Client: My target is a DUF721 domain-containing protein from Endomicrobiia, and my binder is a nanobody modelled against a mostly helical site on it.

Target sequence: MSWTRSKEIISLLKNRLGLNEDFFAVRKIWEKEIGIDSIEISGYKSGTIFAQTESSAASFELTVRKEEIIKKLNQYIGNSKIKNIKVKIK

Starting nanobody: EVQLVESGGGLVQAGESLRLSCAASGSISNIKTMGWYRQPPGKQREGVAAILKDGRLIYAESVKGRFAISKANAKNTVYLQMNSLRPEDTAVYYCKVVDRGTGYWGQGTQVTVSS

Structure prediction before any mutation:
């Protein structure tokens, strides 16, 4: 398998899992600017951020701040691709 | 830096009411959200009620219809009216505000509801 073909296969797998370049950009901005402790960003696909937490308080805060956070993230990304955030308490 | 002071906690009987206050002071420039959280004994902290910047109110299901959040903008103060209190409402109650993306917490006020 050539280097280029292996990189393409990895990229396709990452996209299917919501682990593409947009996901990593979103996660980086989230960690830097949003500051909700105990939330792990687990994916990004079709305009939806997927988040997980063990904290009911963090889940509540995310729900309270959902629209603010989406607006802020889209401002940093320079577009309006992010539409929603779904949070699961694990 | 924002500093928060909660007050109004105490010991009450089931069915009674309490009103909590949270006064914000310091370098306040752009508070987007004010809210209340609580930590019951031996349990993790949970959200109770919040006021969004646009005035919308959000409540945890367990307190809907019994608790009411409000604010006095001129005093940078948020209130939590807690009616029909139950023993399971026993917790340390914390005020939180978000200013410029940073969350600030109060030190907490104890609420104890005996049966």
């Amino acid at each position: 398998m050539s280097w280029t073909r292996s990189k393409e296969i990895i990229s396709l797998l990452k996209n299917r899992l919501g682990l593409n370049e947009d996901f990593f950009a979103v996660r980086k901005i989230w960690e830097k600017e949003i500051g909700i402790d105990s939330i792990e960003i687990s994916g990004y696909k079709s305009g939806t951020i997927f988040a997980q937490t063990e904290s009911s308080a963090a889940s509540f805060e995310l729900t309270v701040r959902k629209e603010e956070i989406i607006k802020k993230l889209n401002q940093y990304i320079g577009n309006s691709k992010i539409k929603n955030i779904k949070v699961k308490i694990k | 830096e924002v500093q928060l002071v909660e007050s109004g906690g105490g010991l009450v009987q089931a069915g009674e009411s309490l009103r909590l206050s949270c006064a914000a002071s310091g370098s306040i420039s752009n508070i987007k959200t004010m809210g209340w959280y609580r930590q019951p004994p031996g349990k993790q902290r949970e959200g109770v009620a919040a006021i969004l910047k646009d005035g919308r109110l959000i409540y945890a299901e367990s307190v809907k219809g019994r608790f009411a959040i409000s604010k006095a903008n001129a005093k940078n103060t948020v209130y939590l009216q807690m009616n029909s209190l139950r023993p399971e409402d026993t917790a340390v109650y914390y005020c939180k505000v978000v200013d410029r993306g940073t969350g600030y917490w109060g030190q907490g006020t104890q609420v104890t509801v005996s049966s």

What does the site offer?

Consultant: Numbering each chain sequentially, without an antibody scheme, the target has a hydrophobic patch at A57, F60 and V64, bordered by charged E61, R65, E67 and E68. The nanobody meets it with its framework and its CDR loops. All structures and binding effects here are computational judgments from a model's assessment of the interface, not measurements. Each step mutates the template, meaning the best design so far.

Client: What does L52F, in CDR2, do?

Consultant: It is predicted to be neutral, so the template stays. Either side chain rests against target V64, and the ring apparently adds little.

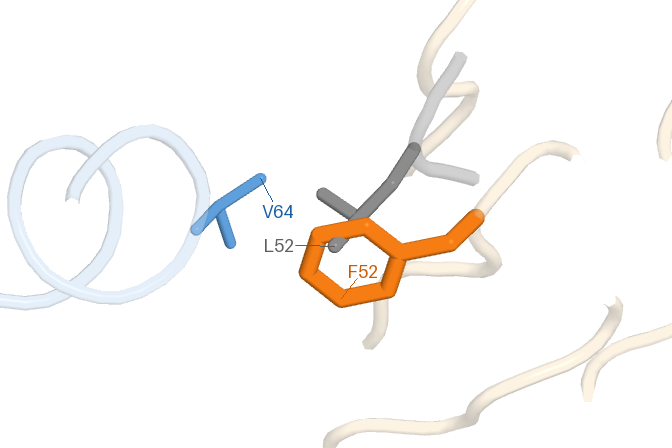
L52F beside target V64, with the old side chain gray, the new one orange and target residues blue. Throughout, dashed lines are the polar contacts of just the one model drawn; the text follows the consensus of the predictions, so the two can differ.

Client: And V98Q, in CDR3?

Consultant: That is predicted to be helpful, and it enters the template. Both residues lie against target R65. Glutamine's amide can accept a hydrogen bond, so it may suit arginine better than valine does.

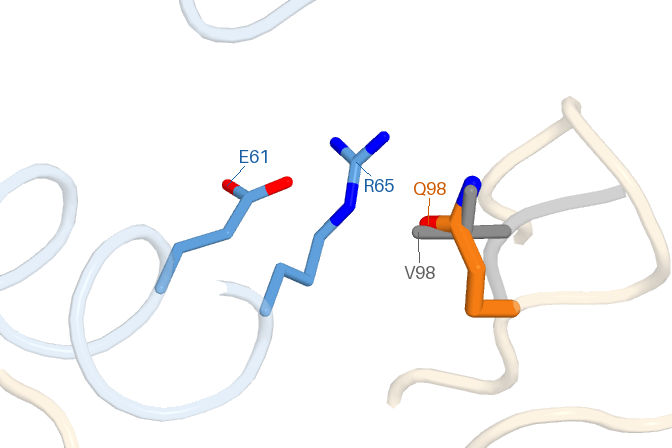
V98Q with target E61 and R65.

Client: What about R100S, in the same loop?

Consultant: It is predicted to be harmless, but is not kept. Arginine and serine both only graze target E68, suggesting that this side chain contributes little.

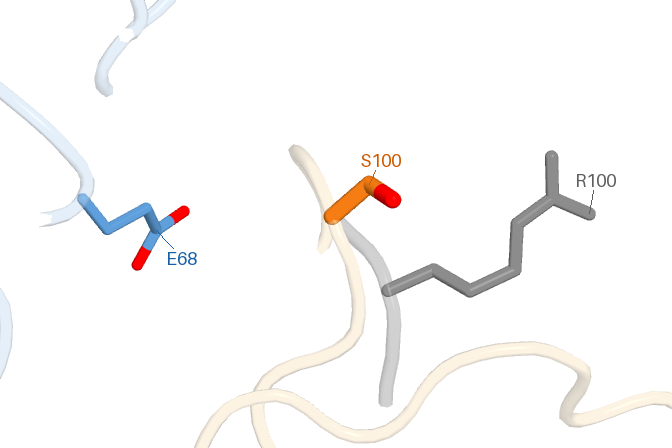
R100S with target E68.

Client: How does R56N in CDR2 fare with R100Y?

Consultant: The pair is predicted to be very harmful and is dropped. The variant cannot be placed reliably on the target. Asparagine lacks the charge for binder R56's salt bridge to target E67, a plausible cause, though the tyrosine may share the blame.

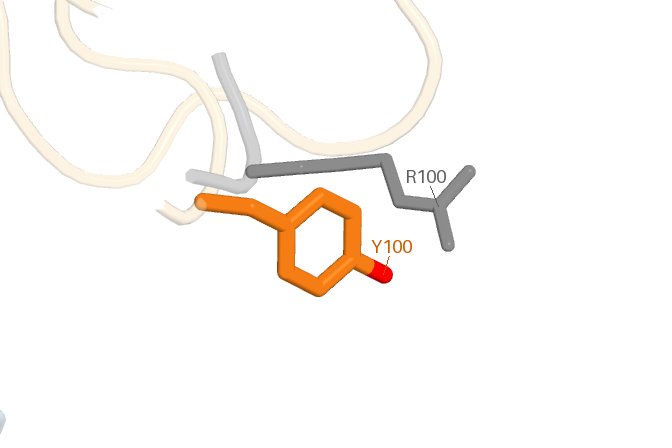
R100Y, with the variant laid onto the template's pose.

Client: What happens with D54S, in CDR2?

Consultant: The predicted effect is neutral, and D54 stays. Serine removes a negative charge near target E67 and makes no lasting contact, so that repulsion seems unimportant.

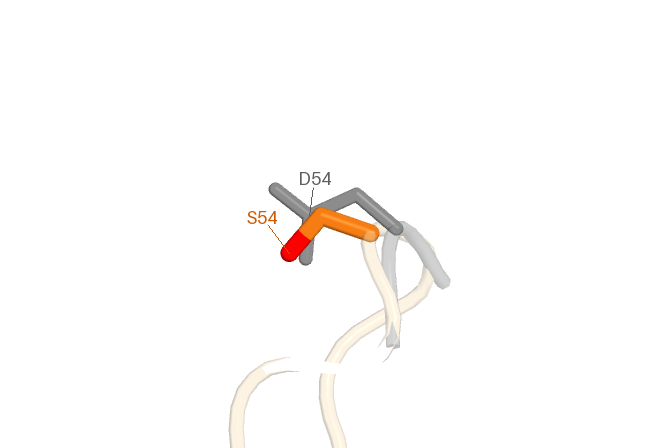
D54S, with no target residue close enough to draw.

Client: And A50K in CDR2, together with Q98E?

Consultant: This is a far poorer predicted binder, with no dependable pose, and is discarded. Binder A50 sits against target F60 and V64, where a long, charged lysine probably fits badly. Glutamate might pair with target R65, but acidic E61 and E68 are nearby. The two effects cannot be separated.

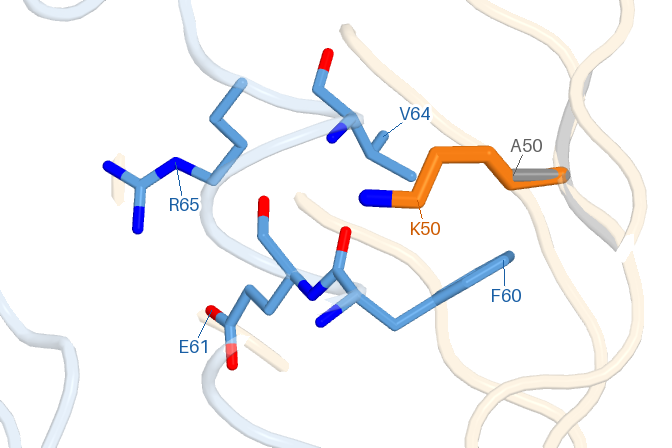
A50K laid onto the template's pose, with target F60, E61, V64 and R65.

Client: What about A50S with Q98I?

Consultant: Together they are predicted to be deleterious, so neither is kept. Serine still meets target F60 and V64, while isoleucine touches E61 as well as R65. The cost could come from a hydroxyl on a hydrophobic patch, a hydrocarbon between charges, or both.

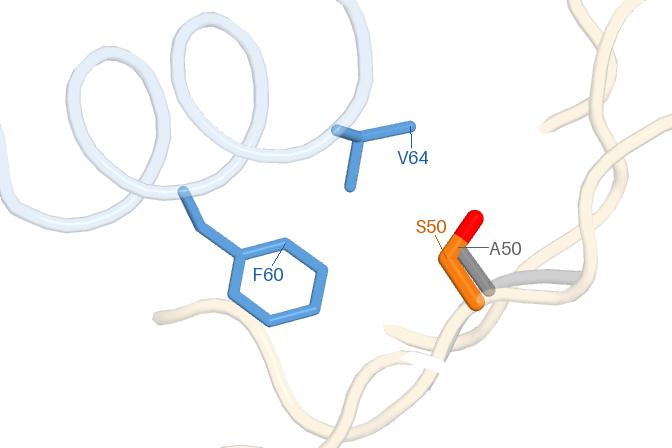
A50S with target F60 and V64.

Client: How does I58F, in CDR2, turn out?

Consultant: It gives a better predicted binder and becomes the template. Phenylalanine keeps isoleucine's contacts with target F60 and V64 and also reaches T63. The broad ring probably covers the patch better, even though binder T33 loses touch with V64.

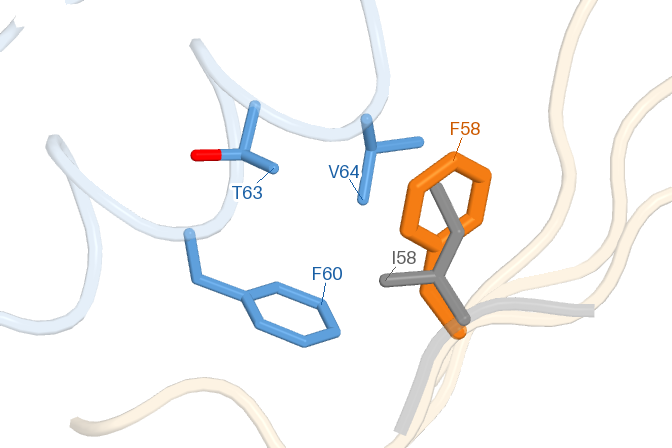
I58F with target F60, T63 and V64.

Client: What if F58I is combined with Q98D?

Consultant: That is predicted to be strongly deleterious, so F58 and Q98 remain. Isoleucine here touches the same residues as the ring, including target T63, so reach alone cannot explain phenylalanine's advantage. Aspartate gives up packing on target R65 and sits near acidic E68. That repulsion plausibly adds to the cost of losing the ring.

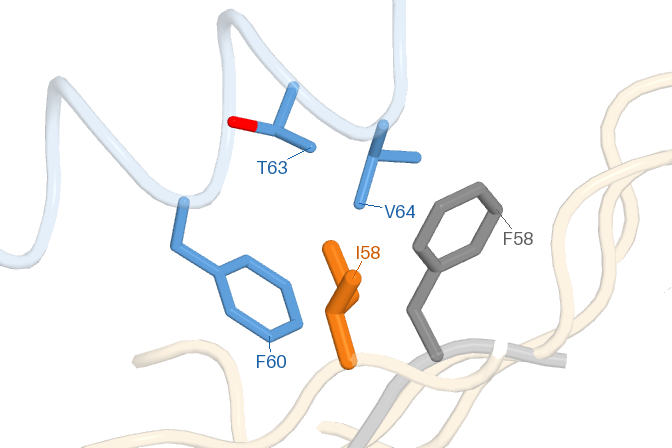
F58I with target F60, T63 and V64.

Client: And I28L in CDR1, with R56K?

Consultant: This step is predicted to be harmless, leaving the template unchanged. Neither residue at binder position 28 engages the target steadily. Lysine preserves the salt bridge to target E67, suggesting that positive charge is what counts at 56.

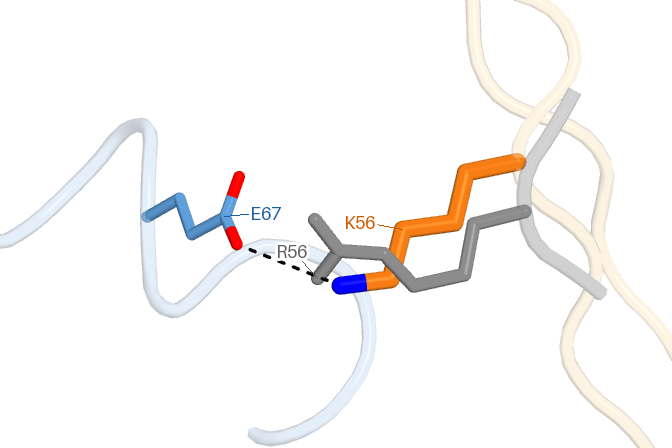
R56K with target E67.

Client: What does L52E do?

Consultant: It is predicted to be severely harmful and is not adopted. Leucine only brushes target V64 in this template, yet with glutamate no trustworthy pose emerges. Since phenylalanine is tolerated, the likely trouble is a charge beside the hydrophobic patch.

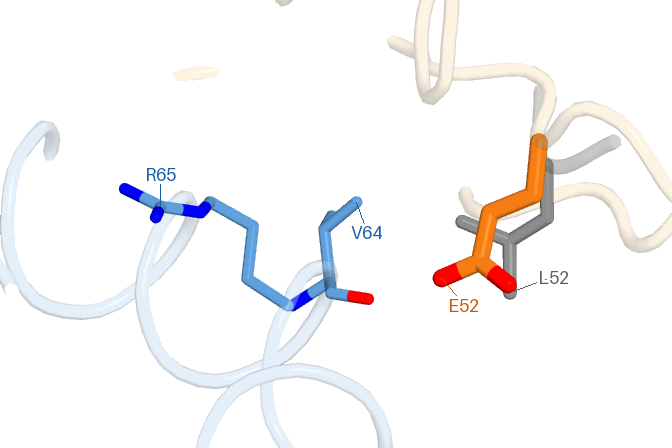
L52E with target V64 and R65.

Client: And D54T?

Consultant: It is predicted to be neutral and is not carried forward. Neither aspartate nor threonine holds a target contact here, consistent with the serine result.

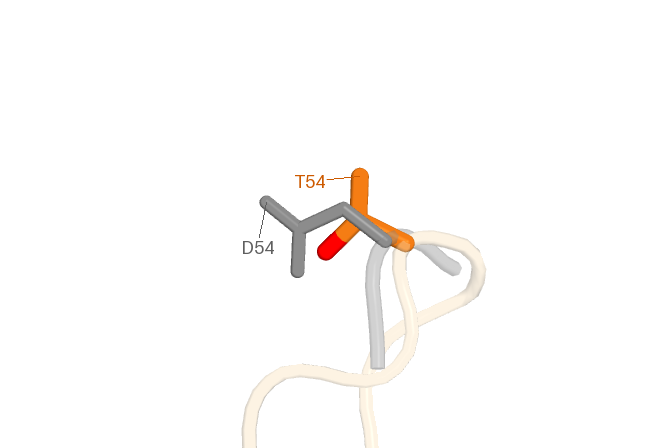
D54T, with no target residue within drawing range.

Client: What about K32L in CDR1, plus G101R in CDR3?

Consultant: The pair is predicted to be beneficial, and both join the template. Binder K32 has no stable contact by this stage, whereas leucine settles against target E68, perhaps along its carbon stem. Binder G101 skims target K72, and arginine finds no steady partner. Leucine has the visible contact, but neither mutation can be credited alone.

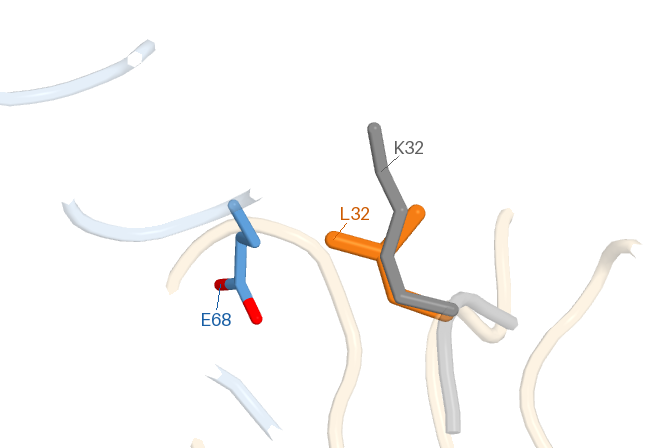
K32L with target E68.

Client: How does A50I fare?

Consultant: It is a much poorer predicted binder, so alanine stays. Isoleucine still touches target F60 and V64, but binder L32, Y37 and R45 lose their packing on target E68, F60 and A57, respectively. The extra bulk seems to shift the interface. New contacts, including a salt bridge from binder R101 to target E33, do not compensate.

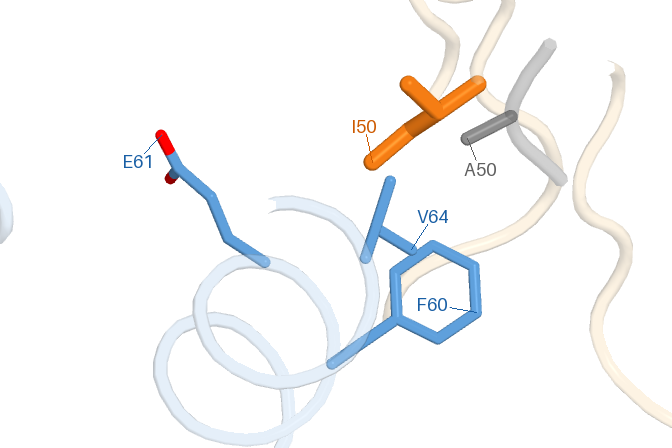
A50I with target F60, E61 and V64.

Client: And K53S, in CDR2?

Consultant: That mutation is predicted to be harmless, and the template stands. Neither lysine nor serine has a consistent partner on the target.

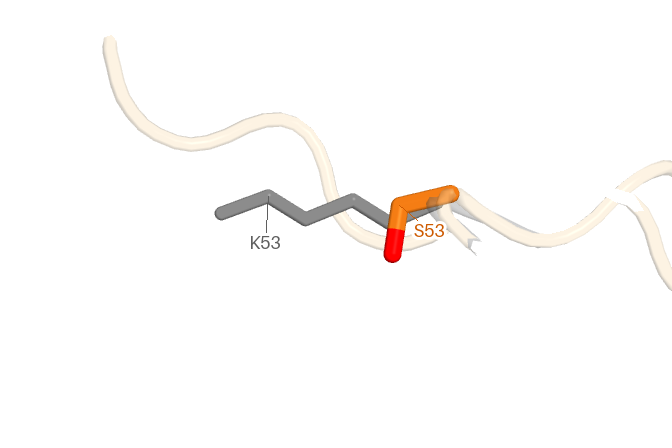
K53S, with no target residue near enough to show.

Client: What about R56K with Y59W, both in CDR2?

Consultant: The combination is predicted to be neutral and is not retained. Lysine again bridges to target E67, and tryptophan, like tyrosine, only just reaches target F60.

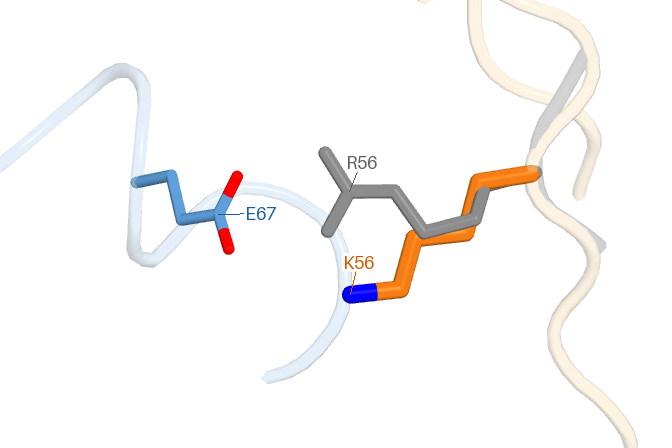
R56K beside target E67.

Client: What does A50V do?

Consultant: It is predicted to be harmful, though less so than isoleucine, and is dropped. Valine keeps alanine's contacts with target F60 and V64, but binder F58 loses its contact with F60. Even modest bulk appears to displace neighbors.

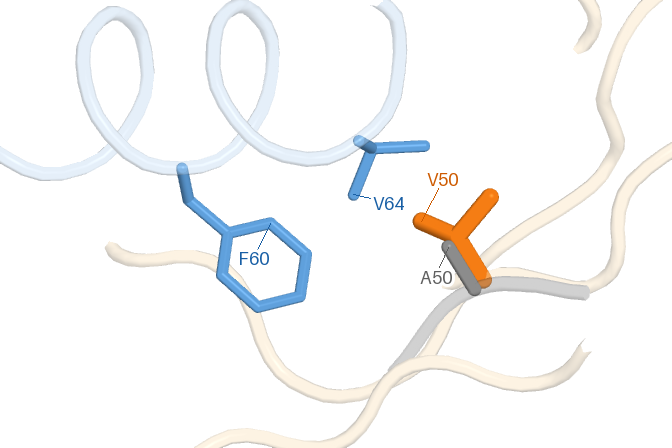
A50V with target F60 and V64.

Client: Which design comes out best overall?

Consultant: The one carrying K32L, I58F, V98Q and G101R. It is a far better predicted binder than the start, with a confidently modelled interface.

Its sequence: EVQLVESGGGLVQAGESLRLSCAASGSISNILTMGWYRQPPGKQREGVAAILKDGRLFYAESVKGRFAISKANAKNTVYLQMNSLRPEDTAVYYCKVQDRRTGYWGQGTQVTVSS

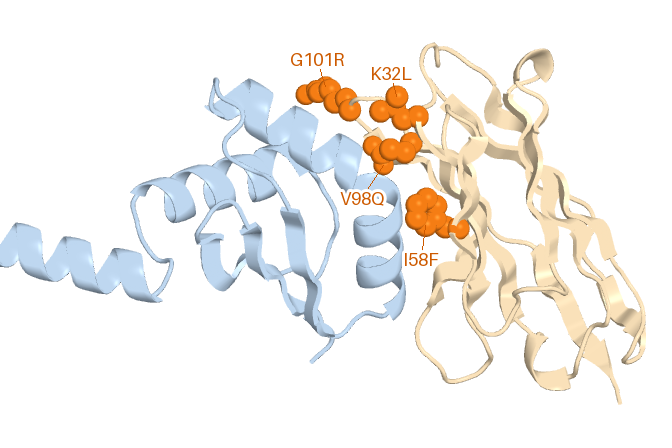
The final complex, with the target pale blue, the binder pale orange and side chains that differ from the start as orange spheres.

Client: So what does this target want from a binder?

Consultant: The predictions favor close hydrophobic cover over target F60 and V64, with small alanine at binder position 50 and aromatic phenylalanine at 58. In the framework, which these steps leave untested, Y37 lies against target A57 and F60, while Q44 and R45 form hydrogen bonds around target E54 and S56.

At the charged rim, they favor glutamine at binder position 98, which hydrogen-bonds to target R65 in the final model, and arginine or lysine at 56, opposite target E67. Binder K96, also unvaried, pairs with target E61. Binder L32 and R101 are supported only as a pair, while positions 53, 54 and 100 tolerate serine.

The predictions argue against extra bulk at binder position 50 and glutamate at 52. Less certainly, because those mutations come paired with others, they disfavor an acidic residue at 98 and losing the positive charge at 56.